# Reading the interface of a minibinder for a Stephania japonica protein

The target was a ubiquitin-like domain-containing protein from Stephania japonica, possibly a single domain of it.

Target sequence: MEVKLEAMQGEEFTIEIGYFDTVFEIKEKIEKYQGIPISAQTLIFNGNAMIDERNTEFYKILHQSQMKLIVDDKSDGCGALLRRKVMLEFTLDDKRVCFGAFLTSSVSLLKERIQGLLRVQANQLGLFFMGNEMMDHQVLGDYVVSDFSEINVQIIKPL

Starting minibinder sequence: STYIFDFVGFDWFSLRRIIKKKVKEAKENPDEREYVISMLNYLLDNVESPYLKKQIRKALKELQ

Predicted starting complex, target first:
Amino acid sequence: MEVKLEAMQGEEFTIEIGYFDTVFEIKEKIEKYQGIPISAQTLIFNGNAMIDERNTEFYKILHQSQMKLIVDDKSDGCGALLRRKVMLEFTLDDKRVCFGAFLTSSVSLLKERIQGLLRVQANQLGLFFMGNEMMDHQVLGDYVVSDFSEINVQIIKPL
Amino acid sequence: STYIFDFVGFDWFSLRRIIKKKVKEAKENPDEREYVISMLNYLLDNVESPYLKKQIRKALKELQ
């Protein structure tokens, strides 16, 4: 049977589901066809959050039934157990380079990545965060960086 | 201007957060619009999720 899913901001799509699919199986189909992780999905039908172990018969879902899909961000709770990259923005003159780095990344490693991306010599680069030069032996986590922190790049020893 | 992006290794949640944040910045600051459009085109070519692709396409339509 086909059901209608109202996503955020009034977007709608339809999916084909089985007459006795569990809510979890419906979420698996949404993940397969829309690329939305199951853990990001909350399905609402008739004003109630649906329980994964229940099926279409329990909720009395019929052909062309409409349900709401809430797409959540992964909370800091479970995600805090895994290291993640922070997104950094590097600026050299009119060039902007954007890449992710772990907080355990050394400043020298950041310079080597910039060397590869911009084709400059890493040993001639200075990285500056909030006006302070970042030292090669330090790690990114020694600075108070967040996603999209801006790092100014300068050529200290031009050839 | 030259824009270079490397988003390898970012998960779906991080990519969604990035898209939402940069789209908001481009709407609030016209000077950032060209940069954000370039980033969104990069992401459109590199993300796998049809949901994220739809979000990116919608944002590109609104910014262009």

The site had several parts. The binder's first strand paired with the target strand carrying R96 and C98, beside R113 and L117. Its first helix and the preceding loop faced target P37, V71, K85, M87, D147 and F148. Its second helix lay by target E89 and R96, and its third by target Q34 and I36.

All structures and outcomes here are a structural model's predictions, plausible but never checked by experiment. Each round applied several changes to the parent, the best design up to that point. Changes always refer to the binder.

## 1. F7Q, W12Y, K22L, S49L

Predicted binding was much weaker. In the parent, F7 touched target M87, W12 covered target I36, P37, A40 and V71, K22 formed a salt bridge with target E89, and S49 hydrogen-bonded to the target backbone at Q34 and G35. Leucine can supply neither side-chain interaction, but the variant could not be placed reliably, so the cause stayed open.

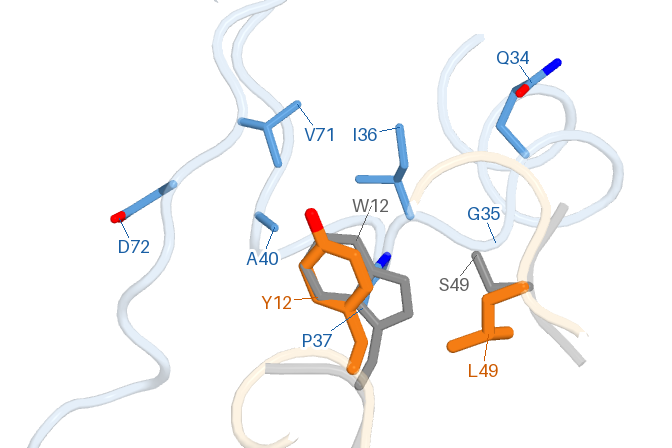
W12Y and S49L near target Q34, G35, I36, P37 and V71, with old side chains gray, new ones orange and target residues blue. Each close-up shows one of several predicted models, with close polar atoms joined by dashes; some don't hold up in repeat predictions, and the text doesn't count them.

## 2. Y3E, D6N, K22L, P50A

The modelled interface deteriorated sharply. The parent's Y3 had rested against target R96 and its P50 against target Q34, while D6 and K22 made salt bridges with target R113 and E89. Neutral replacements cannot keep those charge pairs, though without a trustworthy binding position no single change could be blamed.

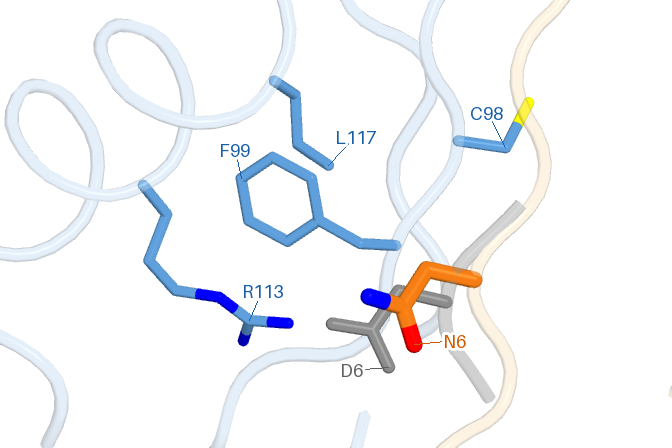
D6N beside target C98, F99, R113 and L117.

## 3. G9D, K21M, M39L

Predicted binding was reduced. Like the glycine before it, D9 only grazed target K85, despite its complementary charge. M21 kept the contact with target F148 and added D147, while L39 lost methionine's faint contacts with target E89 and C98. These small shifts did not clearly explain the result.

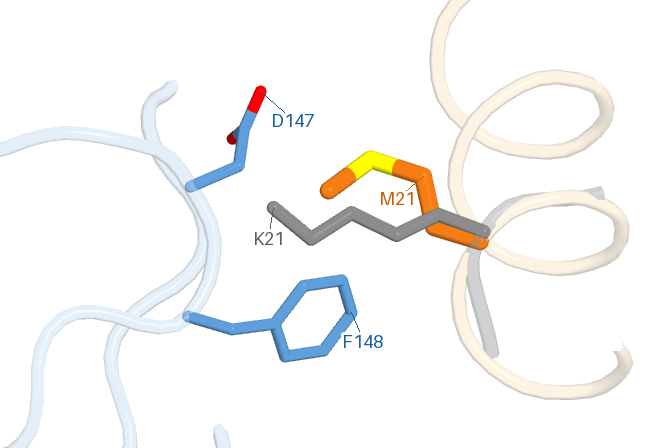
K21M beside target D147 and F148.

## 4. I4E, K22R, E32Y, Y35R

This variant had weaker predicted binding. E4 kept the backbone hydrogen bonds to target R96 and C98 but lost isoleucine's contacts with target V97 and L117, greasy neighbours that suit a charge poorly. R22 preserved the salt bridge to target E89, and R35 gained bridges to target E89 and E150. However, R35 also brought positive charge close to target R96, just as E32Y removed the binder's bridge to that arginine.

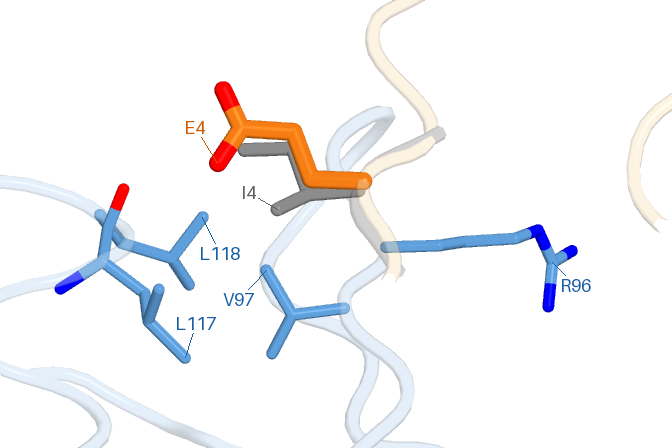
I4E among target R96, V97, L117 and L118.

## 5. T2I, I4M, R16K

The modelled interface deteriorated. I2 still touched target K95 but lacked threonine's backbone bond to target D94, and K16 retained the salt bridge to target D73. M4 reached target V97 but not L117. As methionine is also hydrophobic, this hinted that shape matters at position 4, with branched isoleucine fitting better.

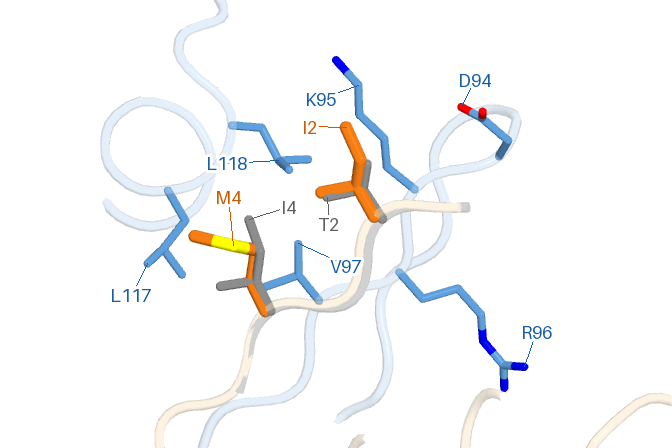
I4M and T2I along target D94, K95, R96, V97 and L117.

## 6. T2S, K22A, Y35M

Predicted binding improved, and this design became the parent. Yet S2 lost contact with target D94 and K95, A22 gave up the salt bridge to target E89, and M35 traded tyrosine's hydrogen bond to E89 for nonpolar contact with E89 and F148.

The gains lay along the first helix: R17 bonded to the backbone of target K85, and I18 and K21 met target D147. The smaller residue at 22 may have let this helix settle closer.

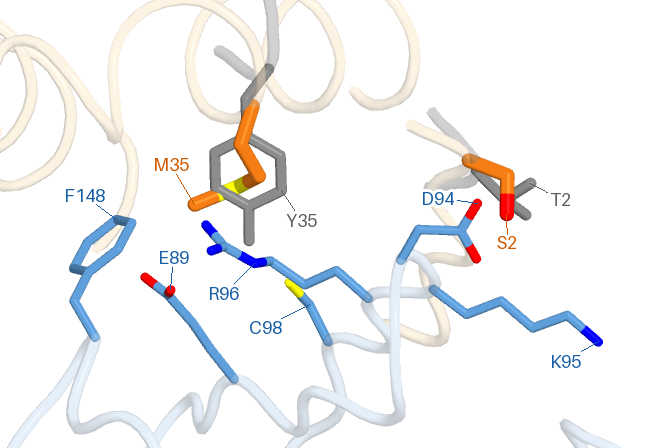
Y35M and T2S with target E89, D94, K95, R96 and F148.

## 7. S2I, E25K, M35Y, Y51F

The modelled interface improved, and all four changes were carried forward. I2 recovered the contacts with target D94 and K95, so isoleucine itself was unlikely to have broken the D94 bond in round 5. K25 stayed against target F148 while removing a negative charge near target E89, probably easing repulsion. Y35 regained its hydrogen bond to E89 and lay against target R96 and C98. F51 kept tyrosine's contacts with target Q34, I36 and V71 without the hydroxyl.

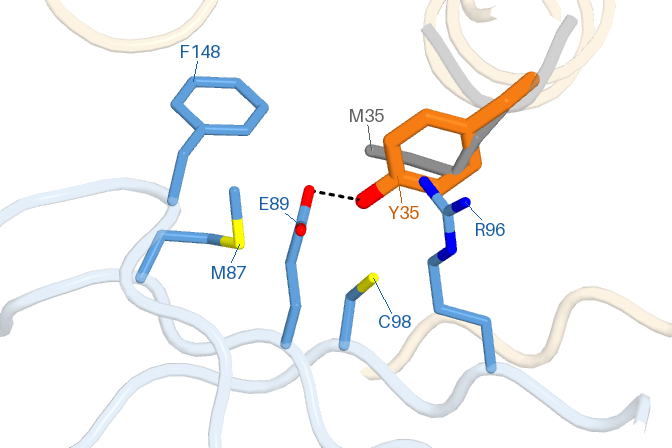
M35Y among target M87, E89, R96, C98 and F148.

## 8. F10E, W12Y, S14F, S38A

Predicted binding was stronger, making this the new parent. F14 took over the patch of target K85, M87 and G100 that F10 had covered, where serine had hardly reached the target. E10 added a salt bridge to K85. The pair appeared complementary, with a ring against the lysine's carbon chain and a carboxylate for its charged tip.

The smaller Y12 kept target I36, P37 and V71 but lost A40 and the hydrogen bond to G35. Position 38 made no lasting contact before or after.

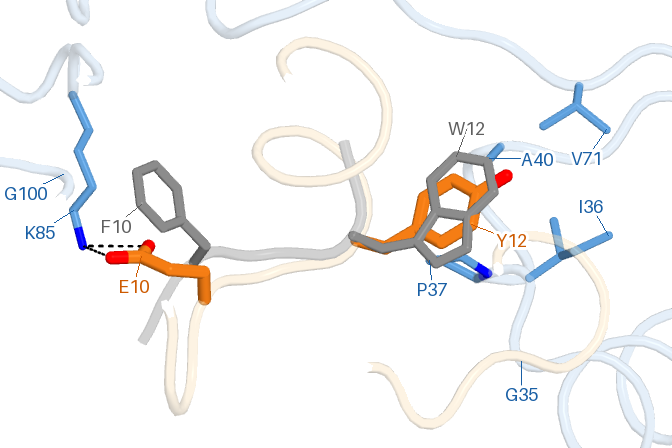
W12Y and F10E with target G35, I36, P37, V71, K85 and G100.

## 9. F5L, E10I, R17H

Predicted binding fell steeply. L5 still touched target C98, but I10 lost the salt bridge to target K85. H17 met target S75, replaced arginine's salt bridge to target D147 with a hydrogen bond, and lost the bond to the K85 backbone. Shorter and mostly neutral, histidine probably could not serve both partners.

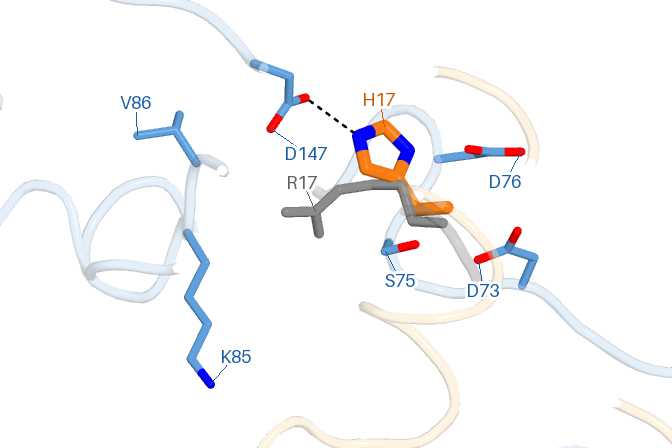
R17H near target S75, K85 and D147.

## 10. E10M, K25E, F51Y

The changes reduced predicted binding. M10 touched target K85 and G100 but could not pair with the lysine's charge. E25 lost lysine's contact with target F148, and Y51 exchanged target A7 for E11. The missing charge pair and the missing F148 contact were both plausible costs.

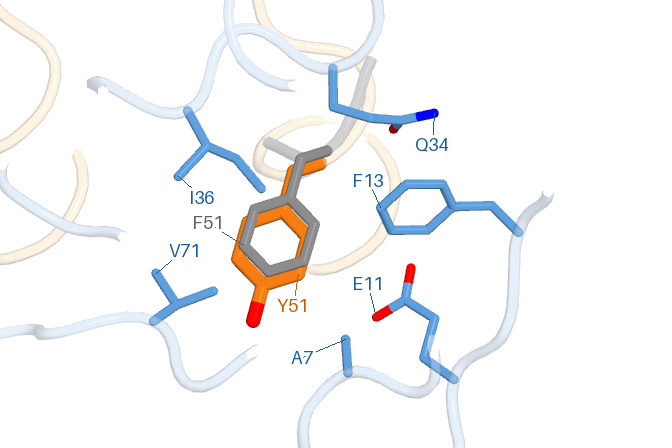
F51Y among target A7, E11, Q34, I36 and V71.

## 11. I2T, E10F, F51Y

Predicted binding was weaker. T2 made the same contacts as isoleucine, and Y51 again shifted from target A7 to E11. F10 gave up the salt bridge to target K85 and touched G100, which F14 lost, suggesting that the two rings competed for one patch.

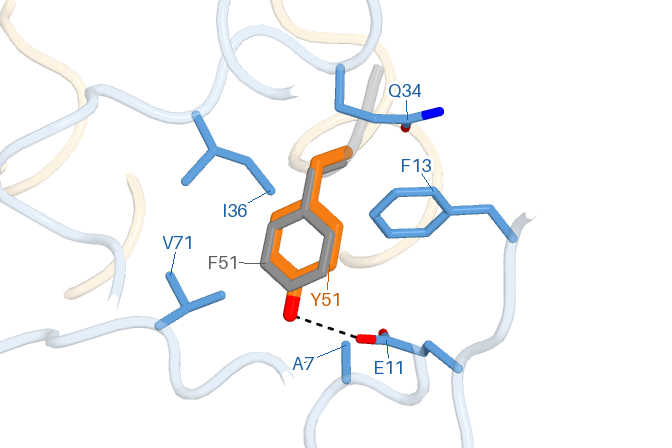
F51Y with target A7, E11, I36 and V71.

## 12. I2Q, I4Q, D6Y, K20Y

The modelled interface deteriorated. Q2 lost target D94 and K95, and Q4, like E4 and M4 earlier, lost target L117. Y6 lay against target V97 and L117 but sacrificed the salt bridge to R113, while Y20 lost lysine's bridge to target D73. The new aromatic contact apparently did not repay these losses.

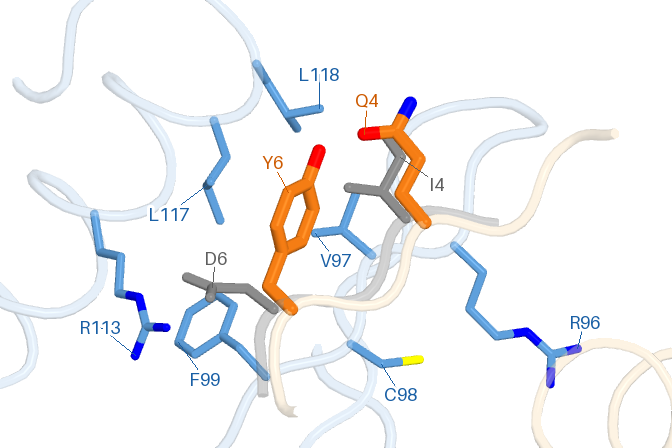
I4Q and D6Y beside target R96, V97, C98, R113 and L117.

## 13. E10M, A22G, D45N, K54R

Predicted binding was reduced. R54 exchanged lysine's bond to the target E12 backbone for a salt bridge to target E11 and a hydrogen bond to Q34, but M10 again lacked the bridge to target K85. G22 only brushed target F148, as alanine had, and position 45 stayed clear of the target. Glycine may also have loosened the first helix.

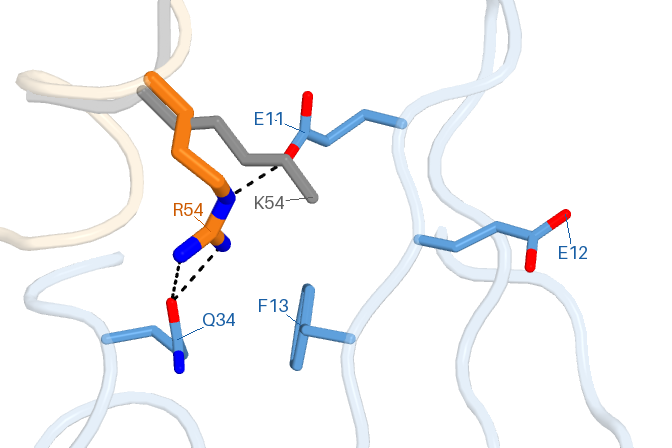
K54R near target E11, E12 and Q34.

## 14. E10S, E32Y, P50F

Predicted binding was far weaker, and the binder docked in another arrangement. S10 and Y32 lost the salt bridges to target K85 and R96, with Y32 meeting target N132 instead. F50 lay by target P37 and D73, whereas proline had touched Q34. These contacts reflected the movement of the whole binder, so they said little about individual changes.

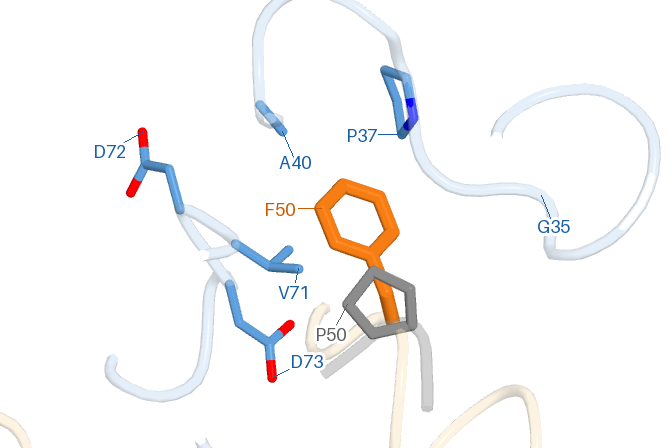
P50F near target P37, V71 and D73, with the old binder overlaid on the new binding position.

## 15. F14M, A22E, Y35S

The modelled interface deteriorated markedly. M14 kept target K85 and M87 and added V86, but lost G100. E22 touched target F148. S35 lost all of tyrosine's contacts with target E89, R96 and C98, and the neighbouring bridge from binder E32 to target R96 disappeared. Serine was probably too small to fill the space that tyrosine or methionine had occupied.

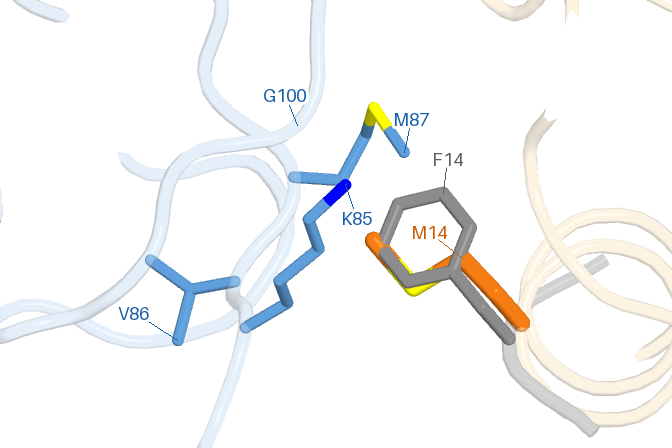
F14M against target K85, V86, M87 and G100.

## 16. E10D, F14Q, R17P, E32D

A large drop in predicted binding followed. D10 and D32 both kept their salt bridges, to target K85 and R96. Polar Q14 bonded to the K85 backbone but left target M87 and G100, and P17 lost arginine's links to K85 and D147. Proline also tends to disrupt helices, so positions 14 and 17 were the likelier causes.

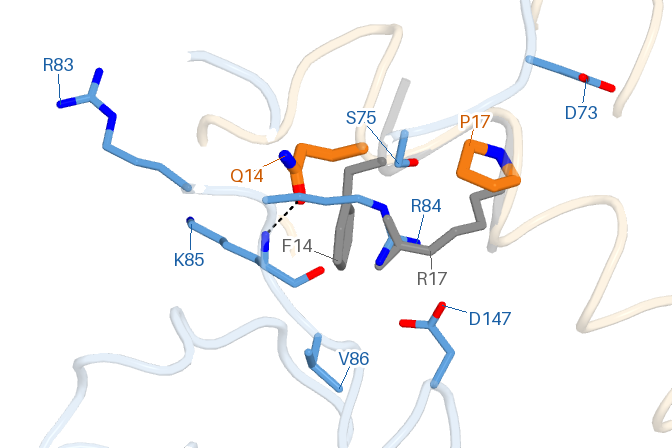
F14Q and R17P near target R84, K85 and D147.

## What this target wants from a binder

The best design came from round 8, with a confidently modelled interface and much stronger predicted binding than the start. It carried T2I, F10E, W12Y, S14F, K22A, E25K, S38A and Y51F.

Final sequence: SIYIFDFVGEDYFFLRRIIKKAVKKAKENPDEREYVIAMLNYLLDNVESPFLKKQIRKALKELQ

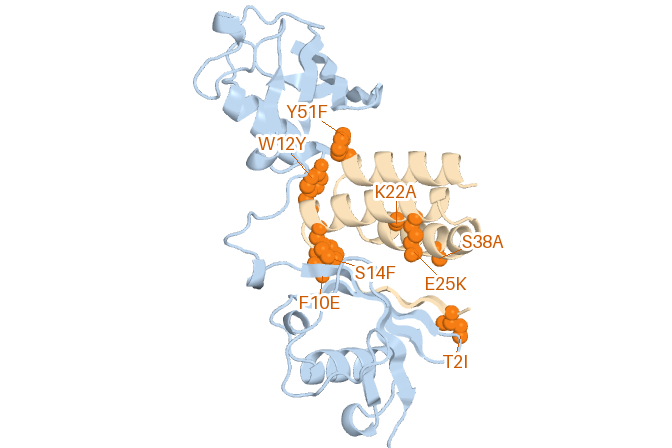
The final complex, with the target pale blue, the binder pale orange and side chains that differ from the start as orange spheres.

No change was tested alone, so these preferences are inferences. The predictions favor a binder strand paired with target D94, R96 and C98, with isoleucine at position 4 against target V97 and L117. They favor aromatic binder residues on the nonpolar patches: F14 on target K85, M87 and G100, Y12 and F51 around target I36 and V71, and Y35 across target E89, R96 and C98.

Around these, they favor matched charges: binder acids at 6, 10 and 32 for target R113, K85 and R96, arginine at 17 for target D147, and lysine at 20 for target D73. Alanine at 22 and lysine at 25 suited the region near target E89 and F148.

The predictions argue against polar residues or methionine at 4, a neutral residue at 10 alongside F14, replacing F14 or R17, and a tiny side chain at 35. Extra contacts elsewhere did not rescue the variants that gave up these features.